Engineer: How can a nanobody grip a helical surface where greasy side chains sit beside positive charges? That is the problem posed by RNA polymerase subunit sigma-24 from Micrococcales.

The target sequence, possibly a single domain, is MRRPHVETVLEDVAPALLGYFLRRTSDPDDAADLVGETLAEVWRVSRRMPGEREAARMWVFGVARNTLRHHMRGRVRRDALVSTLGYAIAQATGEVSDDDLDVRNAIAALPVDLAELIRLVHWDGFTLEQTAAHLGIPASTARSRHARAKELLRVALASVVES

The starting nanobody is QVQLVESGGGLVQAGGSLRLSCAASGFTFSDYDMNWFRRAPGKEREFVAAIESDTGKTFYTDSVQGRFTISRDHAKNTVSLQMNSLRPEDTAVYYCAAINFGDYNIRLYWGQGTRVTVSA

Folding the sequences together gives this model.
Amino acid sequence: MRRPHVETVLEDVAPALLGYFLRRTSDPDDAADLVGETLAEVWRVSRRMPGEREAARMWVFGVARNTLRHHMRGRVRRDALVSTLGYAIAQATGEVSDDDLDVRNAIAALPVDLAELIRLVHWDGFTLEQTAAHLGIPASTARSRHARAKELLRVALASVVES
Amino acid sequence: QVQLVESGGGLVQAGGSLRLSCAASGFTFSDYDMNWFRRAPGKEREFVAAIESDTGKTFYTDSVQGRFTISRDHAKNTVSLQMNSLRPEDTAVYYCAAINFGDYNIRLYWGQGTRVTVSA
């Protein structure tokens, strides 16, 4: 086990990990707890962490996804409130406009699997290949879902009011 | 300061053609998917056509497929919509829109619109 490598990866990924959970939960305290649970699990199984930095980062997000799935079993609701919470935090910093909220609501209105693919690719910075691996689906499926998601999003964006 | 300025609208008889143009400024044109939307009288705004920034792939709503062609000119920072075989139901205000899918937050800018009237 290489302790400095694990520490370096976790320090690099922690801000992105918090963003990941904030976008997928309705309560910021839940997001903070999920970060802690993810980091603890990563340390517990750290011998499995890949040596290459990007592969290690994606592996940590794999642990994060599993941690989130366990959390979500106690909460069966998926809705626009998760997107609204992310907006509220960004609005407090003055970095998000009402137009950005309307786009986020359009994404949240998509079918759940398509909305998640948009979030992974466009907000979490995943490539389509990384997204396919992360979701456990074929690369061709990720590509077709991404194309479909963008098509539906263009339709949904037609109703967004410019502020 | 972002600006999208549409032009080329007007009155045309059914079966005719028009070419709409949208001049873009205030952002890195090559980073944005360019789109046309339209709002017919008494209806909600709907998607018409798009051209992707990275691939150049084009997309059209079913009712205009084969009749409308979207294109872009990176040197002039313009996107165009060639509209052929126009029908009365194509009567609408046409809007240019710029969408950046590659940022942390998806950014969306709208033009003011240009009116197209297709007479029977």

Analyst: Every gain, loss or tie here is a computational estimate, and the structures too are modelled rather than measured. Numbering is sequential along each chain, with no antibody scheme. Each design is compared with the parent, the best one so far.

Engineer: Binder L108, in CDR3, rests against target V103 and V160. What does L108I do?

Analyst: It ranks about the same, so the parent stays. Isoleucine only grazes target L157, which suggests some tolerance in how this hydrophobic side chain fits.

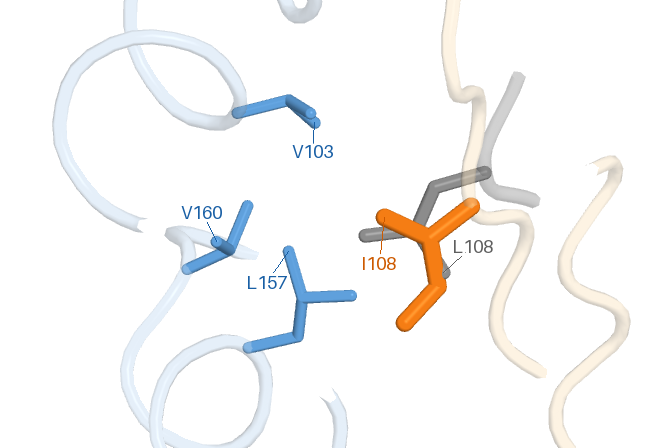
L108I near target V103, L157 and V160, with the old side chain gray, the new one orange and target residues blue. These views use one predicted model apiece and draw its polar contacts as dashes; some don't hold up in repeat predictions, and the text doesn't count them.

Engineer: E52, in CDR2, forms salt bridges with target K150 and R154. What about E52R?

Analyst: That edit is computed to be unfavorable. No reliable pose emerges, but arginine would plausibly be repelled by both positive partners.

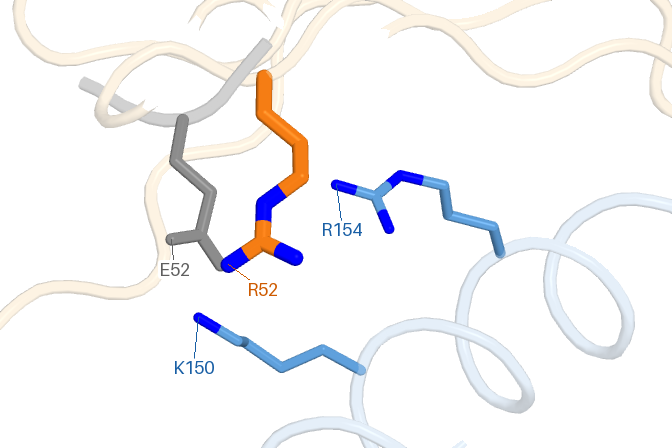
E52R beside target K150 and R154.

Engineer: Suppose E52R comes with N105D, in CDR3, where the asparagine hydrogen-bonds to target R104?

Analyst: The pair ranks worse than the parent, and its placement is uncertain. Any attraction between the new aspartate and target R104 apparently fails to offset the charge reversal.

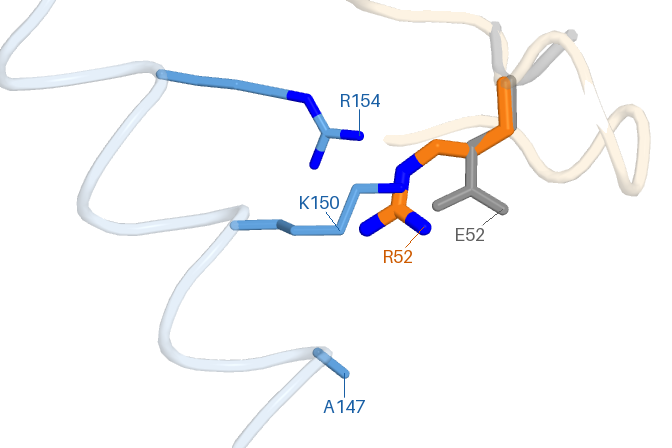
E52R laid onto the parent's pose, with target A147, K150 and R154.

Engineer: And E52A, which simply removes the acid facing target K150 and R154?

Analyst: It also ranks worse, without a dependable pose. Alanine adds no repulsion, so the glutamate itself probably contributes in this parent.

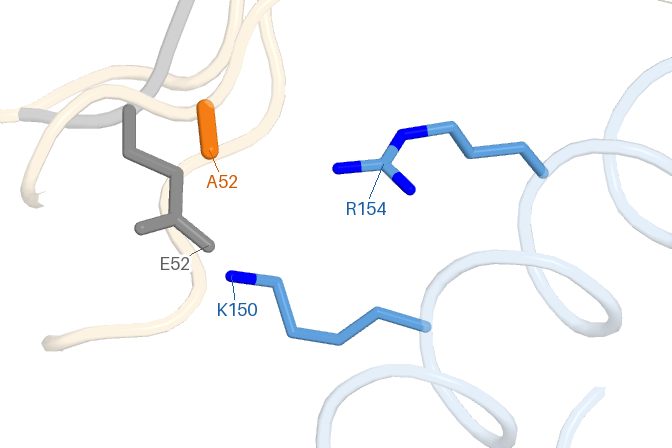
E52A with target K150 and R154.

Engineer: In CDR3, F101 lies against target H122, K150 and L153, with a backbone hydrogen bond to H122, while binder R107 has no lasting contact. How does F101Y/R107K fare?

Analyst: This design ranks better and becomes the parent. Y101 keeps the packing and makes a backbone hydrogen bond to target W123. Binder K107 finds no steady partner, and E52 loses its bridge to target R154. A more polar ring may suit this partly charged patch, but neither edit is isolated.

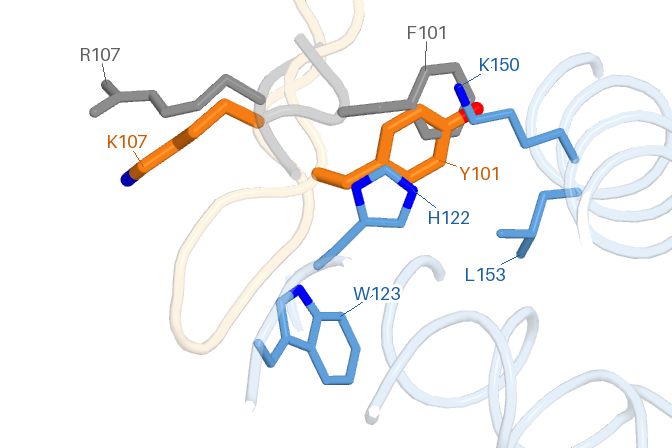
F101Y/R107K with target H122, W123, K150 and L153.

Engineer: N35, in CDR1, brushes target R154, and binder E52 now pairs with target K150 alone. What comes of N35W/E52Q?

Analyst: It ranks far worse, and the complex cannot be placed with confidence. Tryptophan may crowd the interface as glutamine removes a charge, though their shares are unknown.

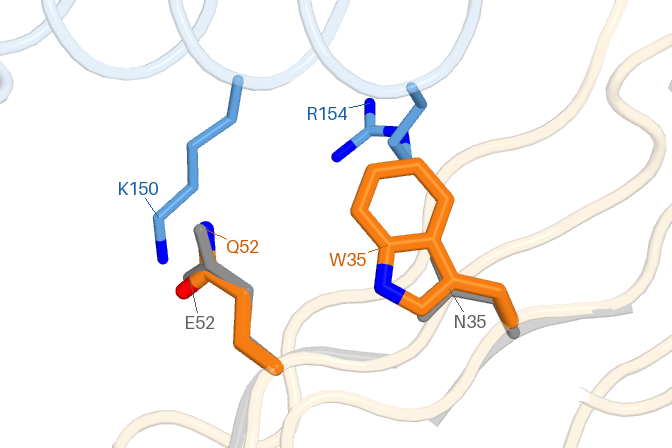
N35W/E52Q laid onto the parent's pose, near target K150 and R154.

Engineer: E52D/D103Y shortens the acid paired with target K150 and replaces a CDR3 aspartate that skims target W123. What is the result?

Analyst: The ranking hardly moves, so neither edit is kept. D52 retains the salt bridge, and Y103 lightly touches target V121, H122, G125 and F126. The loop gains backbone hydrogen bonds to target H122 and loses one to W123, with no evident net benefit.

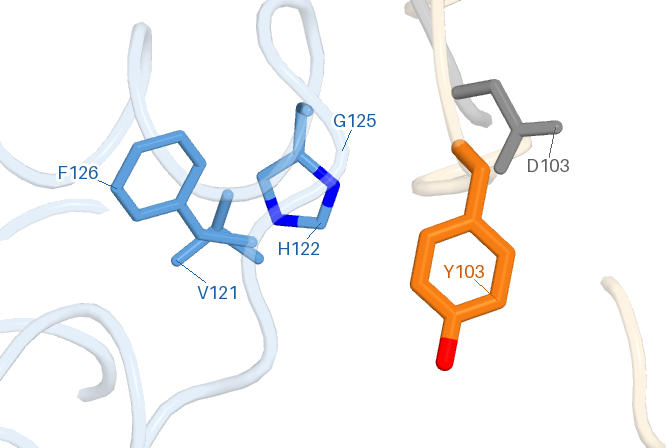
D103Y with target V121, H122, G125 and F126, the old binder laid onto the new pose.

Engineer: What if that same aspartate changes alone, as D103M?

Analyst: The edit is computed to be favorable and is carried forward. The pose shifts, and M103 settles against target G125, bonding backbone to backbone. Binder G102 gains a backbone hydrogen bond to target H122, and binder Y104 meets target D124 and G125. Hydrogen bonds to target A158 and W123 go, as does packing on L157. The gain plausibly comes from reseating the loop.

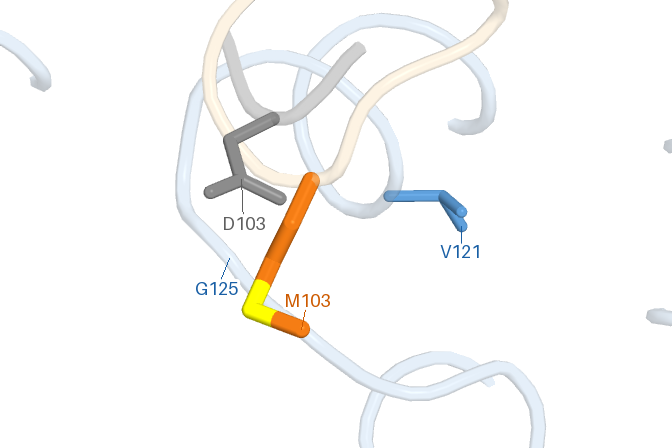
D103M with target V121 and G125, the old binder laid onto the new pose.

Engineer: Binder Y101 still covers target H122, K150 and L153. How about Y101T?

Analyst: That ranks far worse, with no trustworthy pose. Threonine keeps a hydroxyl but probably cannot span the surface that the ring covers.

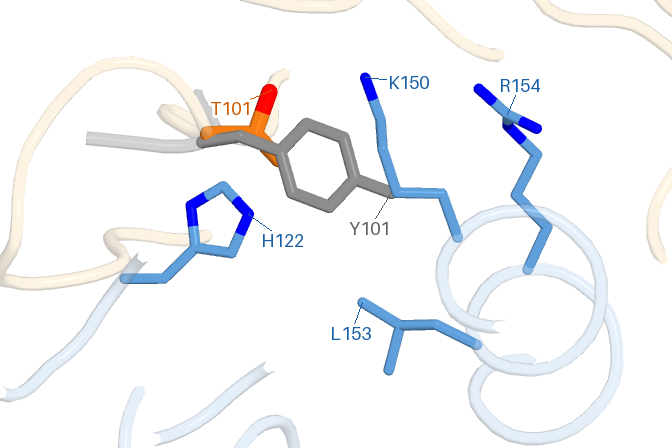
Y101T among target H122, K150, L153 and R154.

Engineer: F59, in CDR2, leans on target R154, and Y104, in CDR3, on target D124 and G125. What does F59E/Y104S give?

Analyst: It is computed to be strongly unfavorable, and the geometry is unresolved. Lost aromatic packing is a likely cause, at either position or both, even though an acid is offered near target R154.

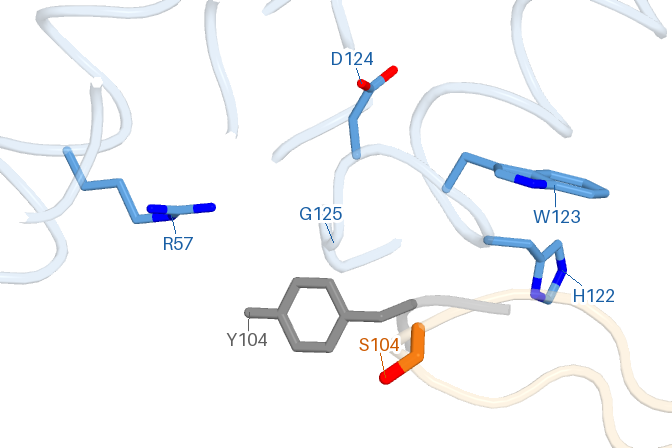
Y104S with target R57, H122, W123, D124 and G125.

Engineer: D33, in CDR1, now just reaches target K150, while D54, in CDR2, has no stable contact. And D33E/D54S?

Analyst: It comes out roughly level, leaving the parent in place. E33 forms a salt bridge with target R154, binder S54 stays unengaged, and binder L108 trades target V103 for L157. A new salt bridge need not improve a design.

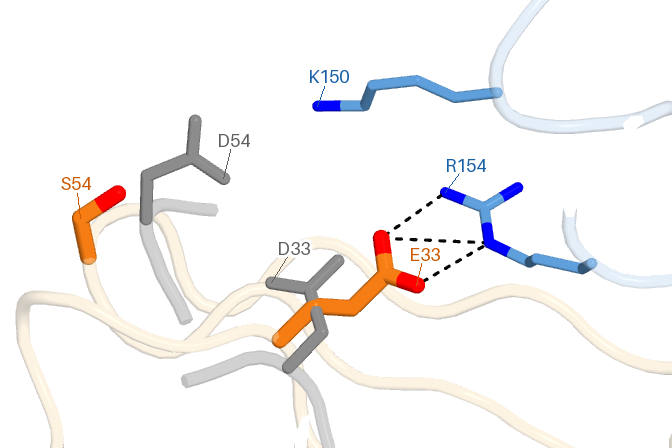
D33E/D54S with target K150 and R154.

Engineer: Y101F/Y104R changes both the ring on target H122, K150 and L153 and the ring on target D124 and G125. What happens?

Analyst: The design ranks worse. F101 preserves the tyrosine's contacts, whereas the new arginine only skims target H122 through G125. Binder K107 loses a salt bridge it makes with target D100 in this parent, though binder D33 gains one with target R154. Looser packing at binder position 104 may be the cause, but the missing hydroxyl at 101 could matter too.

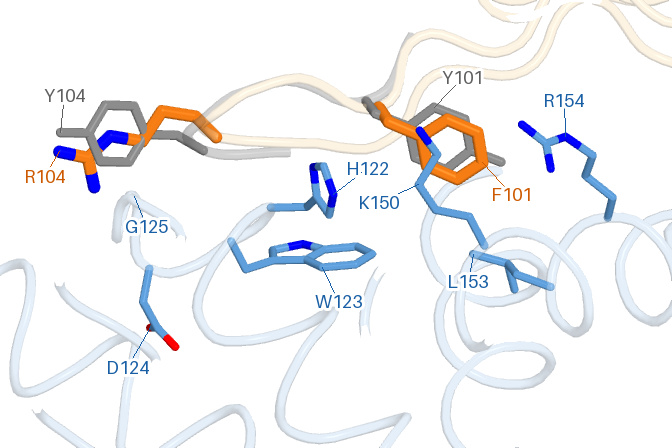
Y101F/Y104R with target H122 through G125, K150, L153 and R154.

Engineer: Binder N35 has only a glancing contact with target R154, and binder D54 has no steady partner. What about N35Y/D54W?

Analyst: It ranks far worse and yields no convincing pose. Both designs with a large ring at 35 fare badly, hinting at limited room, though each carries a second edit.

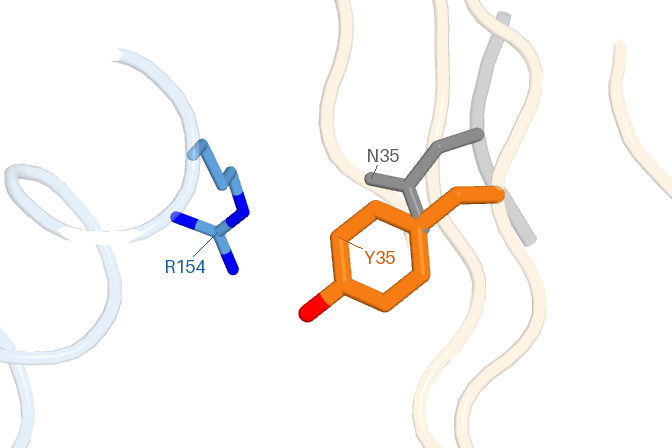
N35Y beside target R154.

Engineer: D33W/Y101E replaces the aspartate that just reaches target K150 and the tyrosine lying on target H122, K150 and L153. Where does it rank?

Analyst: Far worse than the parent, with no pose to rely on. As with threonine, losing the ring at binder 101 is a plausible cause, and a nearby target lysine apparently does not make an acid a good substitute. The bulky tryptophan may also clash, so the blame cannot be divided.

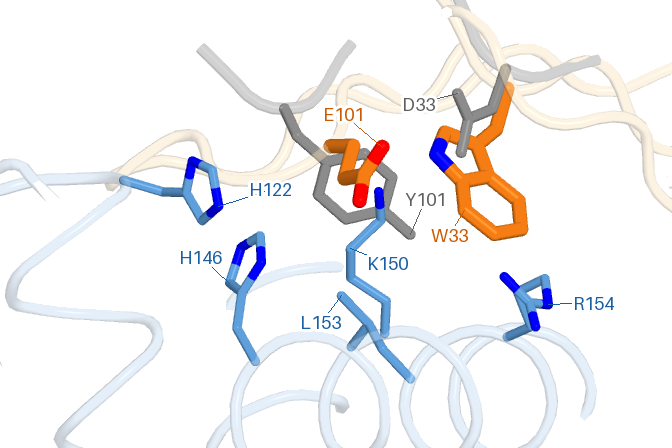
D33W/Y101E laid onto the parent's pose, with target H122, H146, K150, L153 and R154.

Engineer: Binder M103 sits against target G125 and bonds to its backbone. How does M103F compare?

Analyst: It is computed to be unfavorable. Phenylalanine merely brushes target V121, H122, W123 and G125, without that bond. Binder Y104 leaves target D124, although framework R45 gains a hydrogen bond to the backbone of target V160. A rigid ring may hinder the close backbone approach, which would fit the equally light touch of tyrosine here.

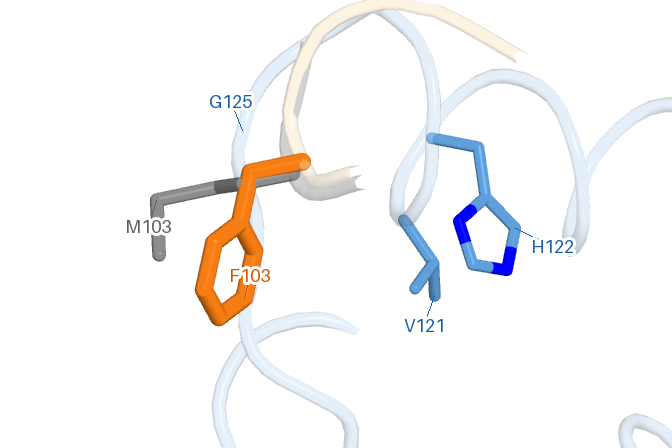
M103F with target V121, H122 and G125.

Engineer: M103R/N105G changes that methionine along with the CDR3 asparagine, which now bonds backbone to backbone with target H122. What follows?

Analyst: The pair ranks better and becomes the parent. Both backbone bonds survive, although the methionine's packing on target G125 is gone and binder Y104 parts from target D124. The contacts do not explain the gain. Arginine's charge might suit that nearby acid, or glycine might ease the loop's turn, but neither edit can be credited alone.

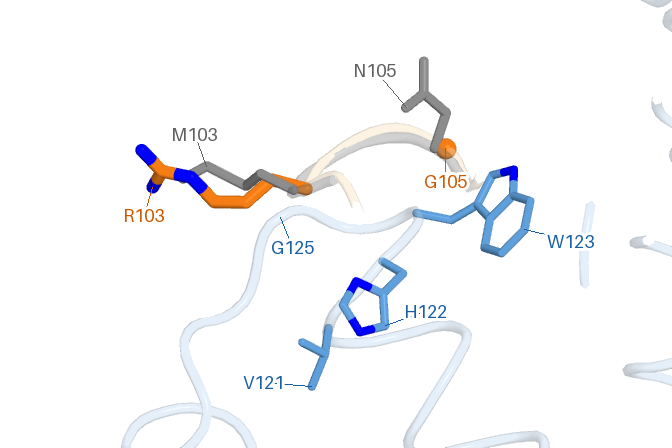
M103R/N105G with target V121, H122, W123 and G125.

Engineer: In this parent, binder E52 bridges both target K150 and R154. What does E52Q do by itself?

Analyst: It is computed to be about neutral, so glutamate stays. Q52 only grazes target R154, and binder D33 loses its salt bridge with target K150. The charge at 52 seems dispensable here. Glutamine may preserve size or polarity that alanine lacks, or the revised CDR3 may make this position matter less. That casts suspicion on the tryptophan in N35W/E52Q, though the parents differ.

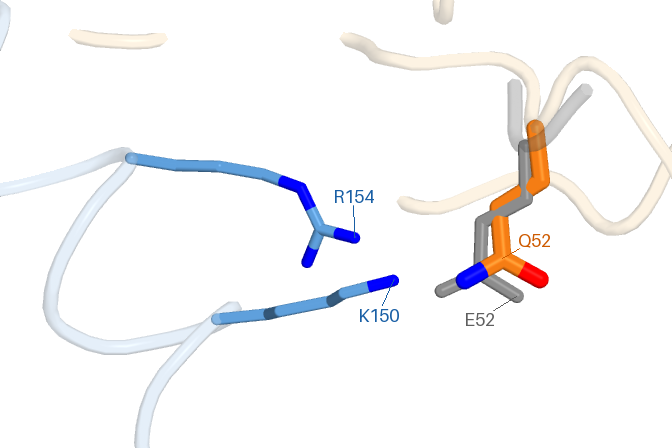
E52Q with target K150 and R154.

Engineer: Which design is best overall?

Analyst: The one carrying F101Y/D103R/N105G/R107K, all in CDR3. It ranks far better than the start, with moderate confidence in its predicted interface.

Its sequence is QVQLVESGGGLVQAGGSLRLSCAASGFTFSDYDMNWFRRAPGKEREFVAAIESDTGKTFYTDSVQGRFTISRDHAKNTVSLQMNSLRPEDTAVYYCAAINYGRYGIKLYWGQGTRVTVSA

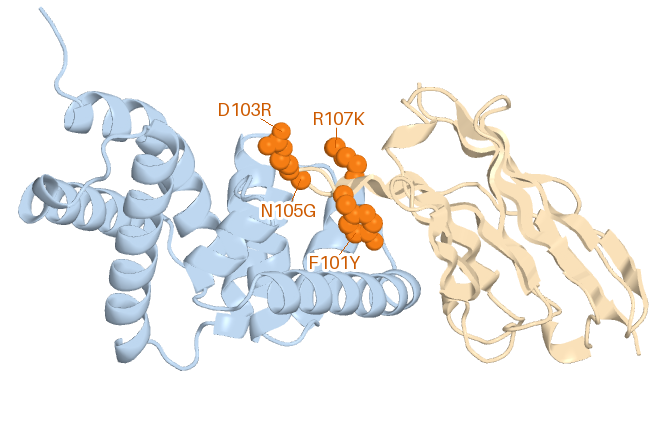
The whole final complex, with the target pale blue, the binder pale orange and the side chains that differ from the start as orange spheres.

Engineer: What does this target want from a binder?

Analyst: The predictions favor an aromatic ring at binder 101 against target H122 and K150, in a loop whose backbone bonds to target H122 and G125. They prefer a long, flexible side chain at binder 103, with arginine doing well alongside glycine at 105, and they support keeping rings at 59 and 104. In the model, binder F47 joins F59 on target R154, binder F37 covers target A158, and the hydrophobic binder I106 and L108 meet target V103.

Facing target K150 and R154, either acid appears acceptable at binder 33 and 52, and glutamine can serve at 52 in the best design. The predictions disfavor arginine or alanine at binder 52, phenylalanine at 103, losing the ring at 101 and, less certainly, arginine at 104 or a bulky ring at 35.